# Fitting a nanobody to acyl carrier protein

The starting design is a 120-residue nanobody that rests all three CDR loops and part of its framework against helices and loops of a bacterial acyl carrier protein.

Target: MTFKYIIYIVEGNFINNEHRVMDKLITKYNLIFEEIFKIKVTDENKSRLVYKKYSQWDSLAQMTLIQSIEETFRIMIPFDEMMCIDSYEHGLDYLTDKLK

Starting design: QVQLQESGGGLVQAGGSLRLSCAASGSGFRILAMGWYRQAPGKEREQVAGIYSNGGTNYADSVKGRFTISRDNDTVYLQMNSLKPEDTAVYYCAAAVSFPSNPGTYTIYWGQGTQVTVSS

The two are predicted to dock like this:
Amino acid sequence: MTFKYIIYIVEGNFINNEHRVMDKLITKYNLIFEEIFKIKVTDENKSRLVYKKYSQWDSLAQMTLIQSIEETFRIMIPFDEMMCIDSYEHGLDYLTDKLK
Amino acid sequence: QVQLQESGGGLVQAGGSLRLSCAASGSGFRILAMGWYRQAPGKEREQVAGIYSNGGTNYADSVKGRFTISRDNDTVYLQMNSLKPEDTAVYYCAAAVSFPSNPGTYTIYWGQGTQVTVSS
Repeated sequence: MTFKYIIYIVEGNFINNEHRVMDKLITKYNLIFEEIFKIKVTDENKSRLVYKKYSQWDSLAQMTLIQSIEETFRIMIPFDEMMCIDSYEHGLDYLTDKLK
Repeated sequence: QVQLQESGGGLVQAGGSLRLSCAASGSGFRILAMGWYRQAPGKEREQVAGIYSNGGTNYADSVKGRFTISRDNDTVYLQMNSLKPEDTAVYYCAAAVSFPSNPGTYTIYWGQGTQVTVSS
């Protein structure tokens, strides 16, 4: 096995590992929404998952969502950062930044 | 509309214990979560513990196993054991509160802070 071939294999495995990490993250993140709101998260409905605009997403649901994210990803979300998680997309952005 | 009153801070030697209390007062509110923050001189404020209305708790890694948060009605407690000099800070109570008049939102209320000093 040549040195050039070994480098190629390492780069390929690195890219695949990042895809697996992100896929696992999104899968766990979607399951939180699916369990709390009793839906399936799809590419079509993500944009409608917005705090106080999606009918089931009130302040109590917000707290349950925050707790589930904290438990699932083993992080602490300070009270003064909870408003960063005001939509499916913003919550995913927050989570990916927090896990760096 | 909500007032948070902390008590229990003071001076203690390393290895010692303190218990902080924070009572929420006012009317017409619902506490969704309560917690404790701390701020040491020259450092950013950090949350060290939180407790949700359903009893779920969370802790910063720096205090896990040493600090215990608990709640009785509108009063939250922080039991601090095995204290270290690096725990020296002003400790602030915080509460996430909603009101029946605006149930889809919440507001964060803060206490005035209580000094905890851990000497070596």

Numbering is sequential along each chain, with no antibody scheme. The binder's Ala33, Tyr37, Gln47 and Ile108 gather around target Phe79. In CDR2, Tyr52 lies along the target helix bearing Met63, Gln67 and Glu70, while CDR3 reaches target Tyr51, Lys52 and Ser59. All structures and outcomes here are computed, and none has been confirmed by experiment.

Each candidate is made from and compared with the reference, the best design so far. Edits are always to the binder.

## CDR1 and the CDR3 loop

Problem: What does Gly35Asp do in CDR1?

Solution: It is predicted to be very harmful. Gly35 only grazes target Phe79, and with aspartate no reliable complex emerges. A charge beside that aromatic ring may be hard to accommodate.

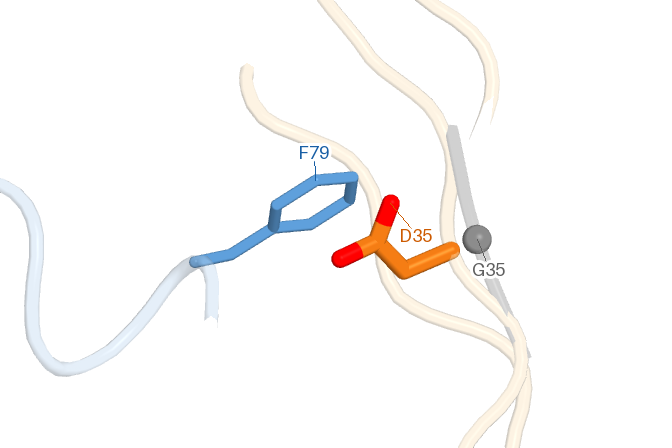
Gly35Asp overlaid on the reference pose near target Phe79, with the old residue gray, the new orange and the target blue. These views use one predicted model apiece and draw its polar contacts as dashes; some don't hold up in repeat predictions, and the text doesn't count them.

Problem: How does Gly104Leu fare in CDR3?

Solution: It outperforms in silico and becomes the reference. Leucine keeps the backbone hydrogen bond to target Tyr51 and adds packing against target Asp58, probably covering surface that glycine leaves bare. Elsewhere, binder Tyr52 gains contact with target Ile66.

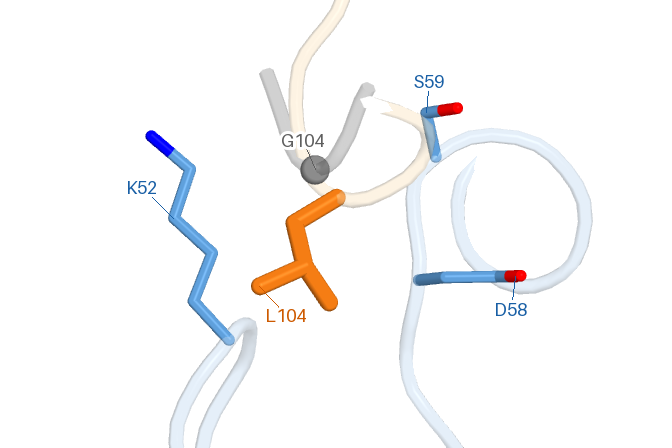
Gly104Leu beside target Lys52, Asp58 and Ser59.

## Around the target's Met63 helix

Problem: What happens with Tyr52Phe in CDR2 and Tyr106Phe in CDR3?

Solution: Predicted affinity is lower. Phe52 preserves the packing but has no hydroxyl to bond with target Glu70, and Phe106 loses contact with target Tyr51. Either edit could be responsible.

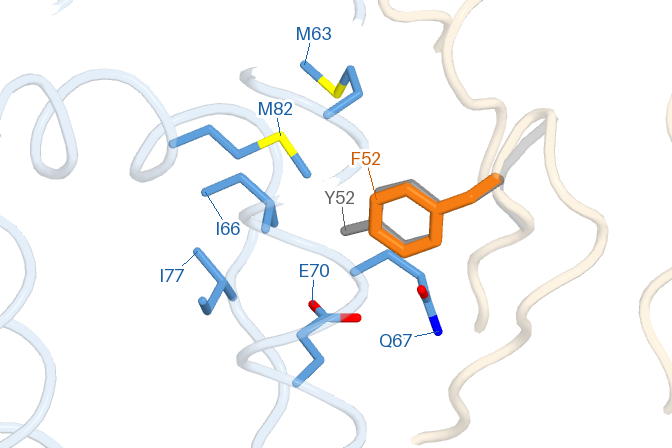
Tyr52Phe among target Met63, Ile66, Gln67 and Glu70.

Problem: What about Tyr106Lys?

Solution: This candidate underperforms badly in silico, with no dependable pose. The tyrosine sits against target Tyr51, Ser59, Met63 and Met83, a largely nonpolar patch that probably suits a ring better than a charged chain.

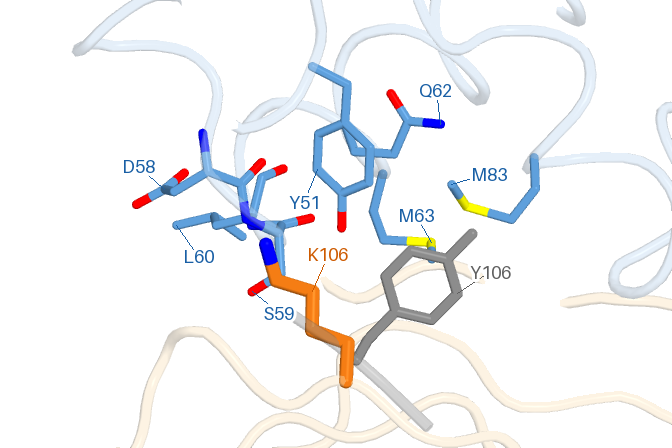
Tyr106Lys overlaid on the reference pose near target Tyr51, Ser59, Met63 and Met83.

Problem: What does Ser98Leu do in CDR3?

Solution: It is predicted to be harmful. Serine hardly reaches target Ser59, whereas leucine meets target Leu60. However, binder Leu32 loses Leu60, and binder Tyr52 loses target Met63 and Ile66, so the added bulk seems to displace existing packing.

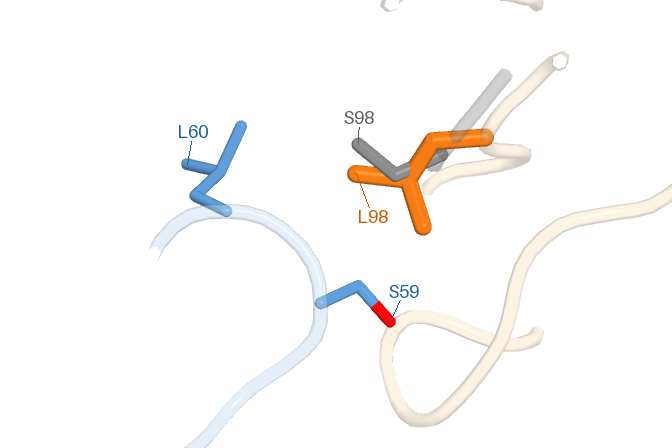
Ser98Leu beside target Ser59 and Leu60.

Problem: How does Tyr52Asp fare?

Solution: Predicted affinity is far lower, and the binder cannot be placed confidently. Tyrosine spans target Met63, Ile66, Gln67, Glu70 and Met82. Aspartate is probably too short to cover them, and would bring negative charge near Glu70.

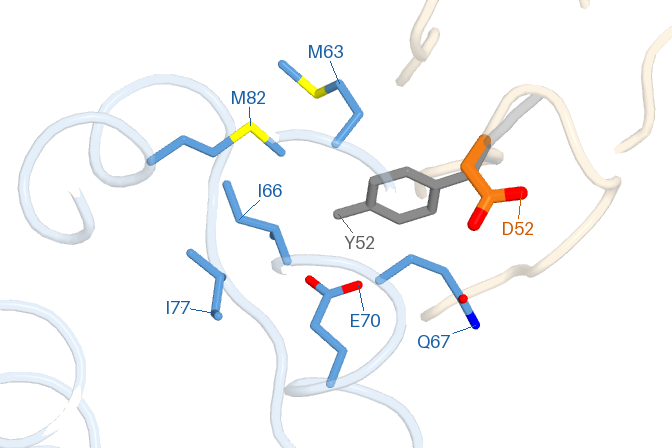
Tyr52Asp overlaid on the reference pose near target Met63, Gln67 and Glu70.

Problem: What follows from pairing Met34Ala in CDR1 with Tyr52Gly?

Solution: The pair is predicted to be very harmful and yields no convincing complex. Met34 only brushes target Phe79, making the lost Tyr52 ring the likelier cause, though shrinking Met34 could also disturb the nanobody's fold.

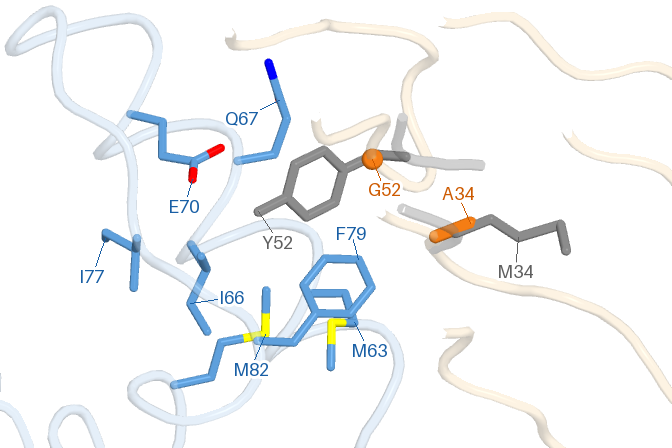
Tyr52Gly and Met34Ala overlaid on the reference pose near target Met63, Glu70 and Phe79.

Problem: And Tyr52Asn?

Solution: It underperforms by a wide margin in silico. Asparagine touches and hydrogen-bonds to target Gln67 but gives up tyrosine's other partners. Since it is neutral, the trouble at this position appears to go beyond charge to lost coverage.

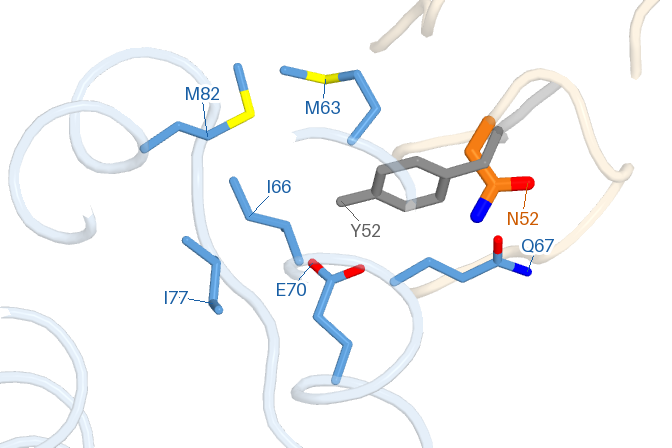
Tyr52Asn among target Met63, Gln67, Glu70 and Met82.

## CDR3 between target Phe79 and Lys52

Problem: What do Asn54Ser in CDR2 and Ala96Pro in CDR3 do together?

Solution: They are predicted to be harmless but bring no gain, so neither is kept. Serine retains the hydrogen bond to target Gln67 without asparagine's packing. Proline keeps target Met63 and adds Phe79. Gains and losses may cancel.

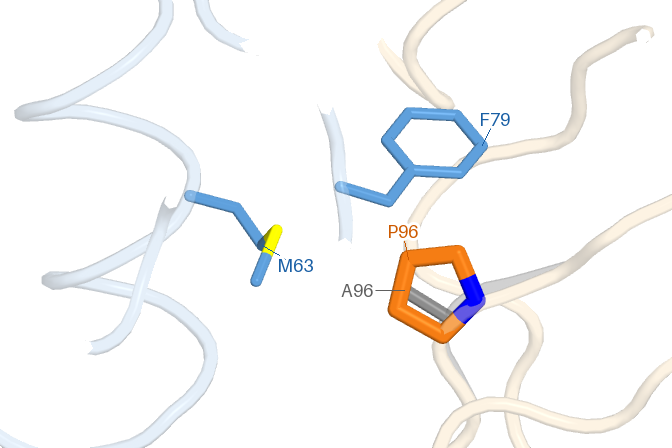
Ala96Pro beside target Met63 and Phe79.

Problem: How do Ala94Pro and Thr105Ser, both in CDR3, fare?

Solution: Predicted affinity is higher, and both edits enter the reference. Proline rests on target Phe79 as alanine did, and may stiffen the loop's base. Ser105 hydrogen-bonds to target Lys52, replacing threonine's packing there and its backbone bond to target Ser59. Binder Ala96 now reaches Phe79, and binder Leu104 gains a backbone bond to Ser59. This candidate alone cannot separate the edits.

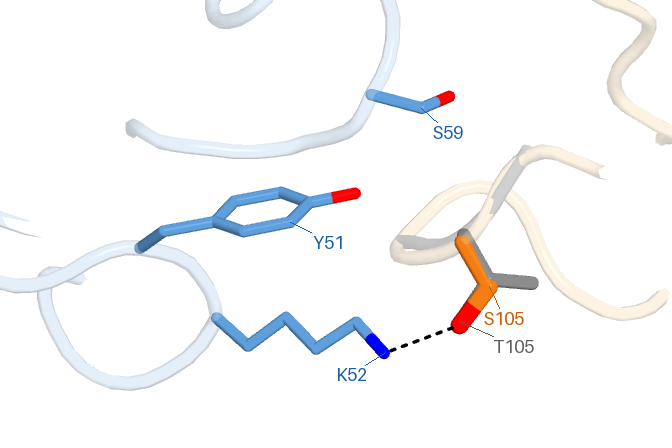
Thr105Ser beside target Tyr51, Lys52 and Ser59.

Problem: What if Ser105Thr restores the threonine?

Solution: Predicted affinity is about the same, and the reference keeps serine. The hydrogen bond to target Lys52 reverts to packing at no evident cost, which points to Pro94 as the main source of the preceding gain.

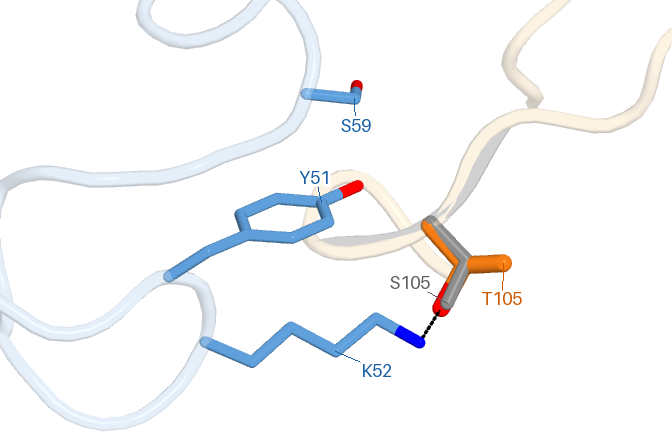
Ser105Thr beside target Tyr51, Lys52 and Ser59.

## CDR2 and the surrounding surface

Problem: What comes of Leu32Phe in CDR1 with Gly56Ser in CDR2?

Solution: The pair underperforms in silico. Phenylalanine keeps leucine's contacts with target Ser59, Leu60 and Met63, and serine adds a hydrogen bond to target Gln67. Yet binder Tyr52 loses target Met63 and Ile66, suggesting that one or both larger residues shift the fit.

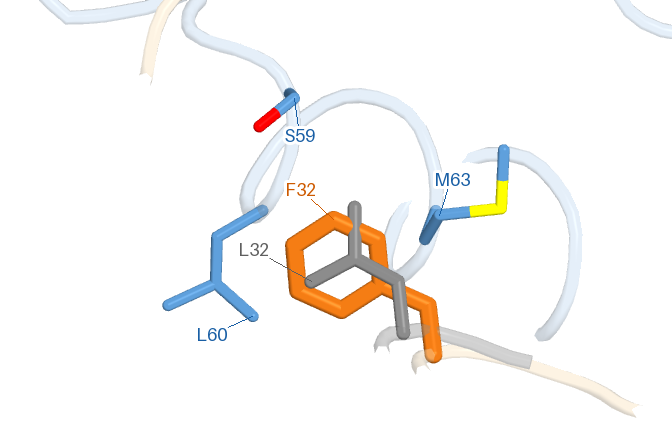
Leu32Phe beside target Ser59, Leu60 and Met63.

Problem: What does Tyr59Asn do in CDR2?

Solution: It is predicted to be harmless, without improving on the reference, and is not kept. Both side chains merely skim target Met76, so this tyrosine seems to contribute little to the interface.

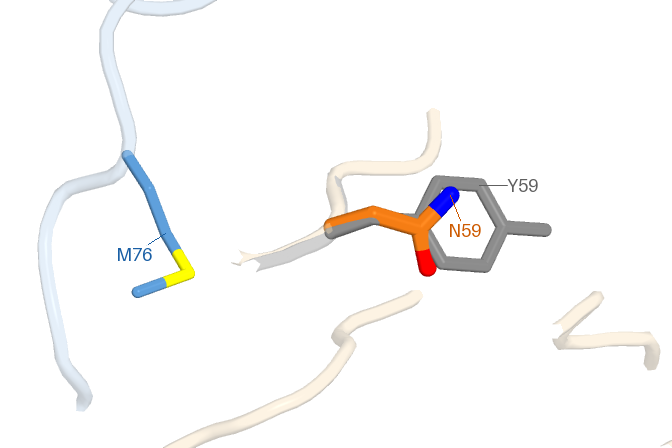
Tyr59Asn near target Met76.

Problem: How does Tyr52Phe fare alongside Leu104Gly?

Solution: Predicted affinity is far lower. Phe52 again lacks the bond to target Glu70, while glycine surrenders packing on target Lys52 and Asp58 and the backbone bond to target Ser59. Undoing the earlier leucine gain probably explains part of the drop, leaving the hydroxyl's share uncertain.

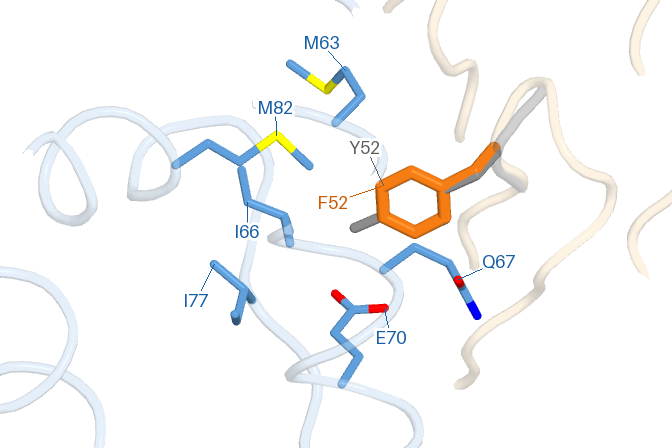
Tyr52Phe among target Met63, Ile66, Gln67 and Glu70.

Problem: What happens with Asn58Gly in CDR2?

Solution: The edit is predicted to be harmful. Asparagine hydrogen-bonds to target Glu70 and lies against target Met76, and glycine has no side chain for either job. This suggests that Glu70 favors having hydrogen bond donors nearby.

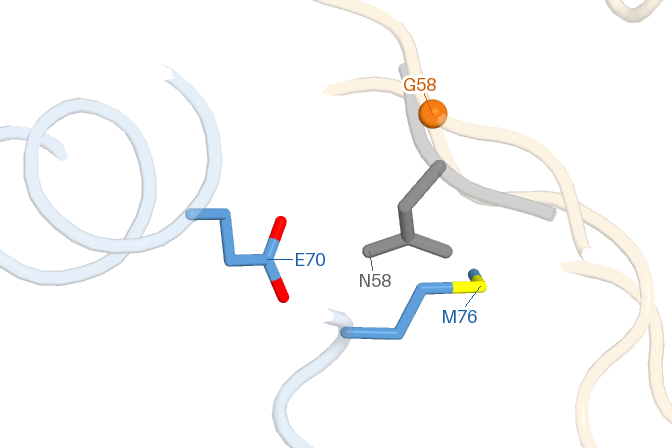
Asn58Gly beside target Glu70 and Met76.

Problem: What about Tyr52Gln?

Solution: It underperforms severely in silico, leaving no trustworthy pose. Glutamine can donate a hydrogen bond, but presumably cannot replace the ring's broad contact with target Met63, Ile66 and Met82.

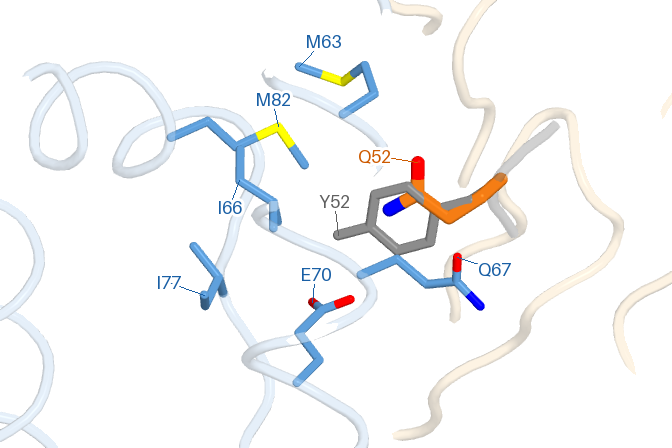
Tyr52Gln overlaid on the reference pose near target Met63, Ile66, Glu70 and Met82.

Problem: How does Ile108Thr fare in CDR3?

Solution: Predicted affinity is essentially unchanged, and isoleucine stays. The smaller threonine nearly loses contact with target Phe79, perhaps tolerably because other binder residues still surround that ring.

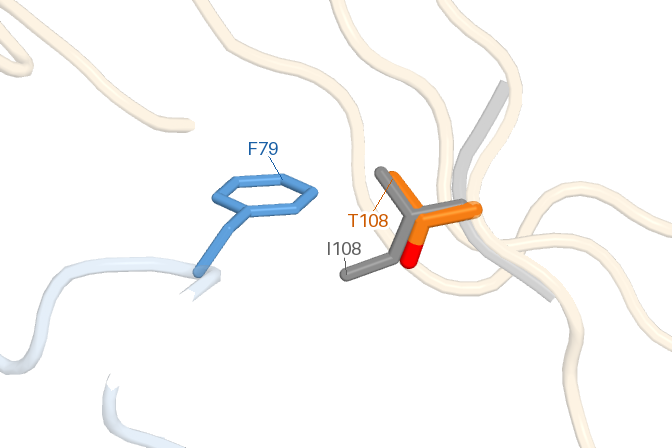
Ile108Thr near target Phe79.

## The whole interface

The best design carries Ala94Pro, Gly104Leu and Thr105Ser. It far outperforms the start in silico, and its interface is confidently predicted.

Final design: QVQLQESGGGLVQAGGSLRLSCAASGSGFRILAMGWYRQAPGKEREQVAGIYSNGGTNYADSVKGRFTISRDNDTVYLQMNSLKPEDTAVYYCPAAVSFPSNPLSYTIYWGQGTQVTVSS

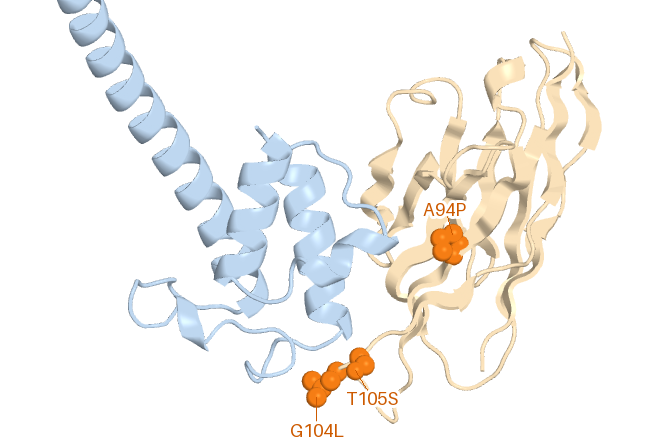
The final complex, with the target pale blue, the binder pale orange and the side chains of Pro94, Leu104 and Ser105 as orange spheres.

The predictions favor a binder with broad rings against the target's Met63 helix. Tyrosine at binder position 52 combines nonpolar coverage with a hydrogen bond to target Glu70, supported by asparagine at 58. Tyrosine also suits position 106, although neither tyrosine's hydroxyl is tested alone.

In CDR3, they favor leucine at 104, against target Lys52 and Asp58, and probably proline at 94, against target Phe79. Binder Tyr37 and Gln47 also hold Phe79 but are never edited. Position 105 accepts serine or threonine, and positions 54, 59, 96 and 108 tolerate the edits tried.

The predictions argue against small or polar nonaromatic residues at 52, aspartate at 35, lysine at 106 and glycine at 58. They also caution against extra bulk at 98, or at 32 and 56 together, where new contacts come with a loss of Tyr52's packing.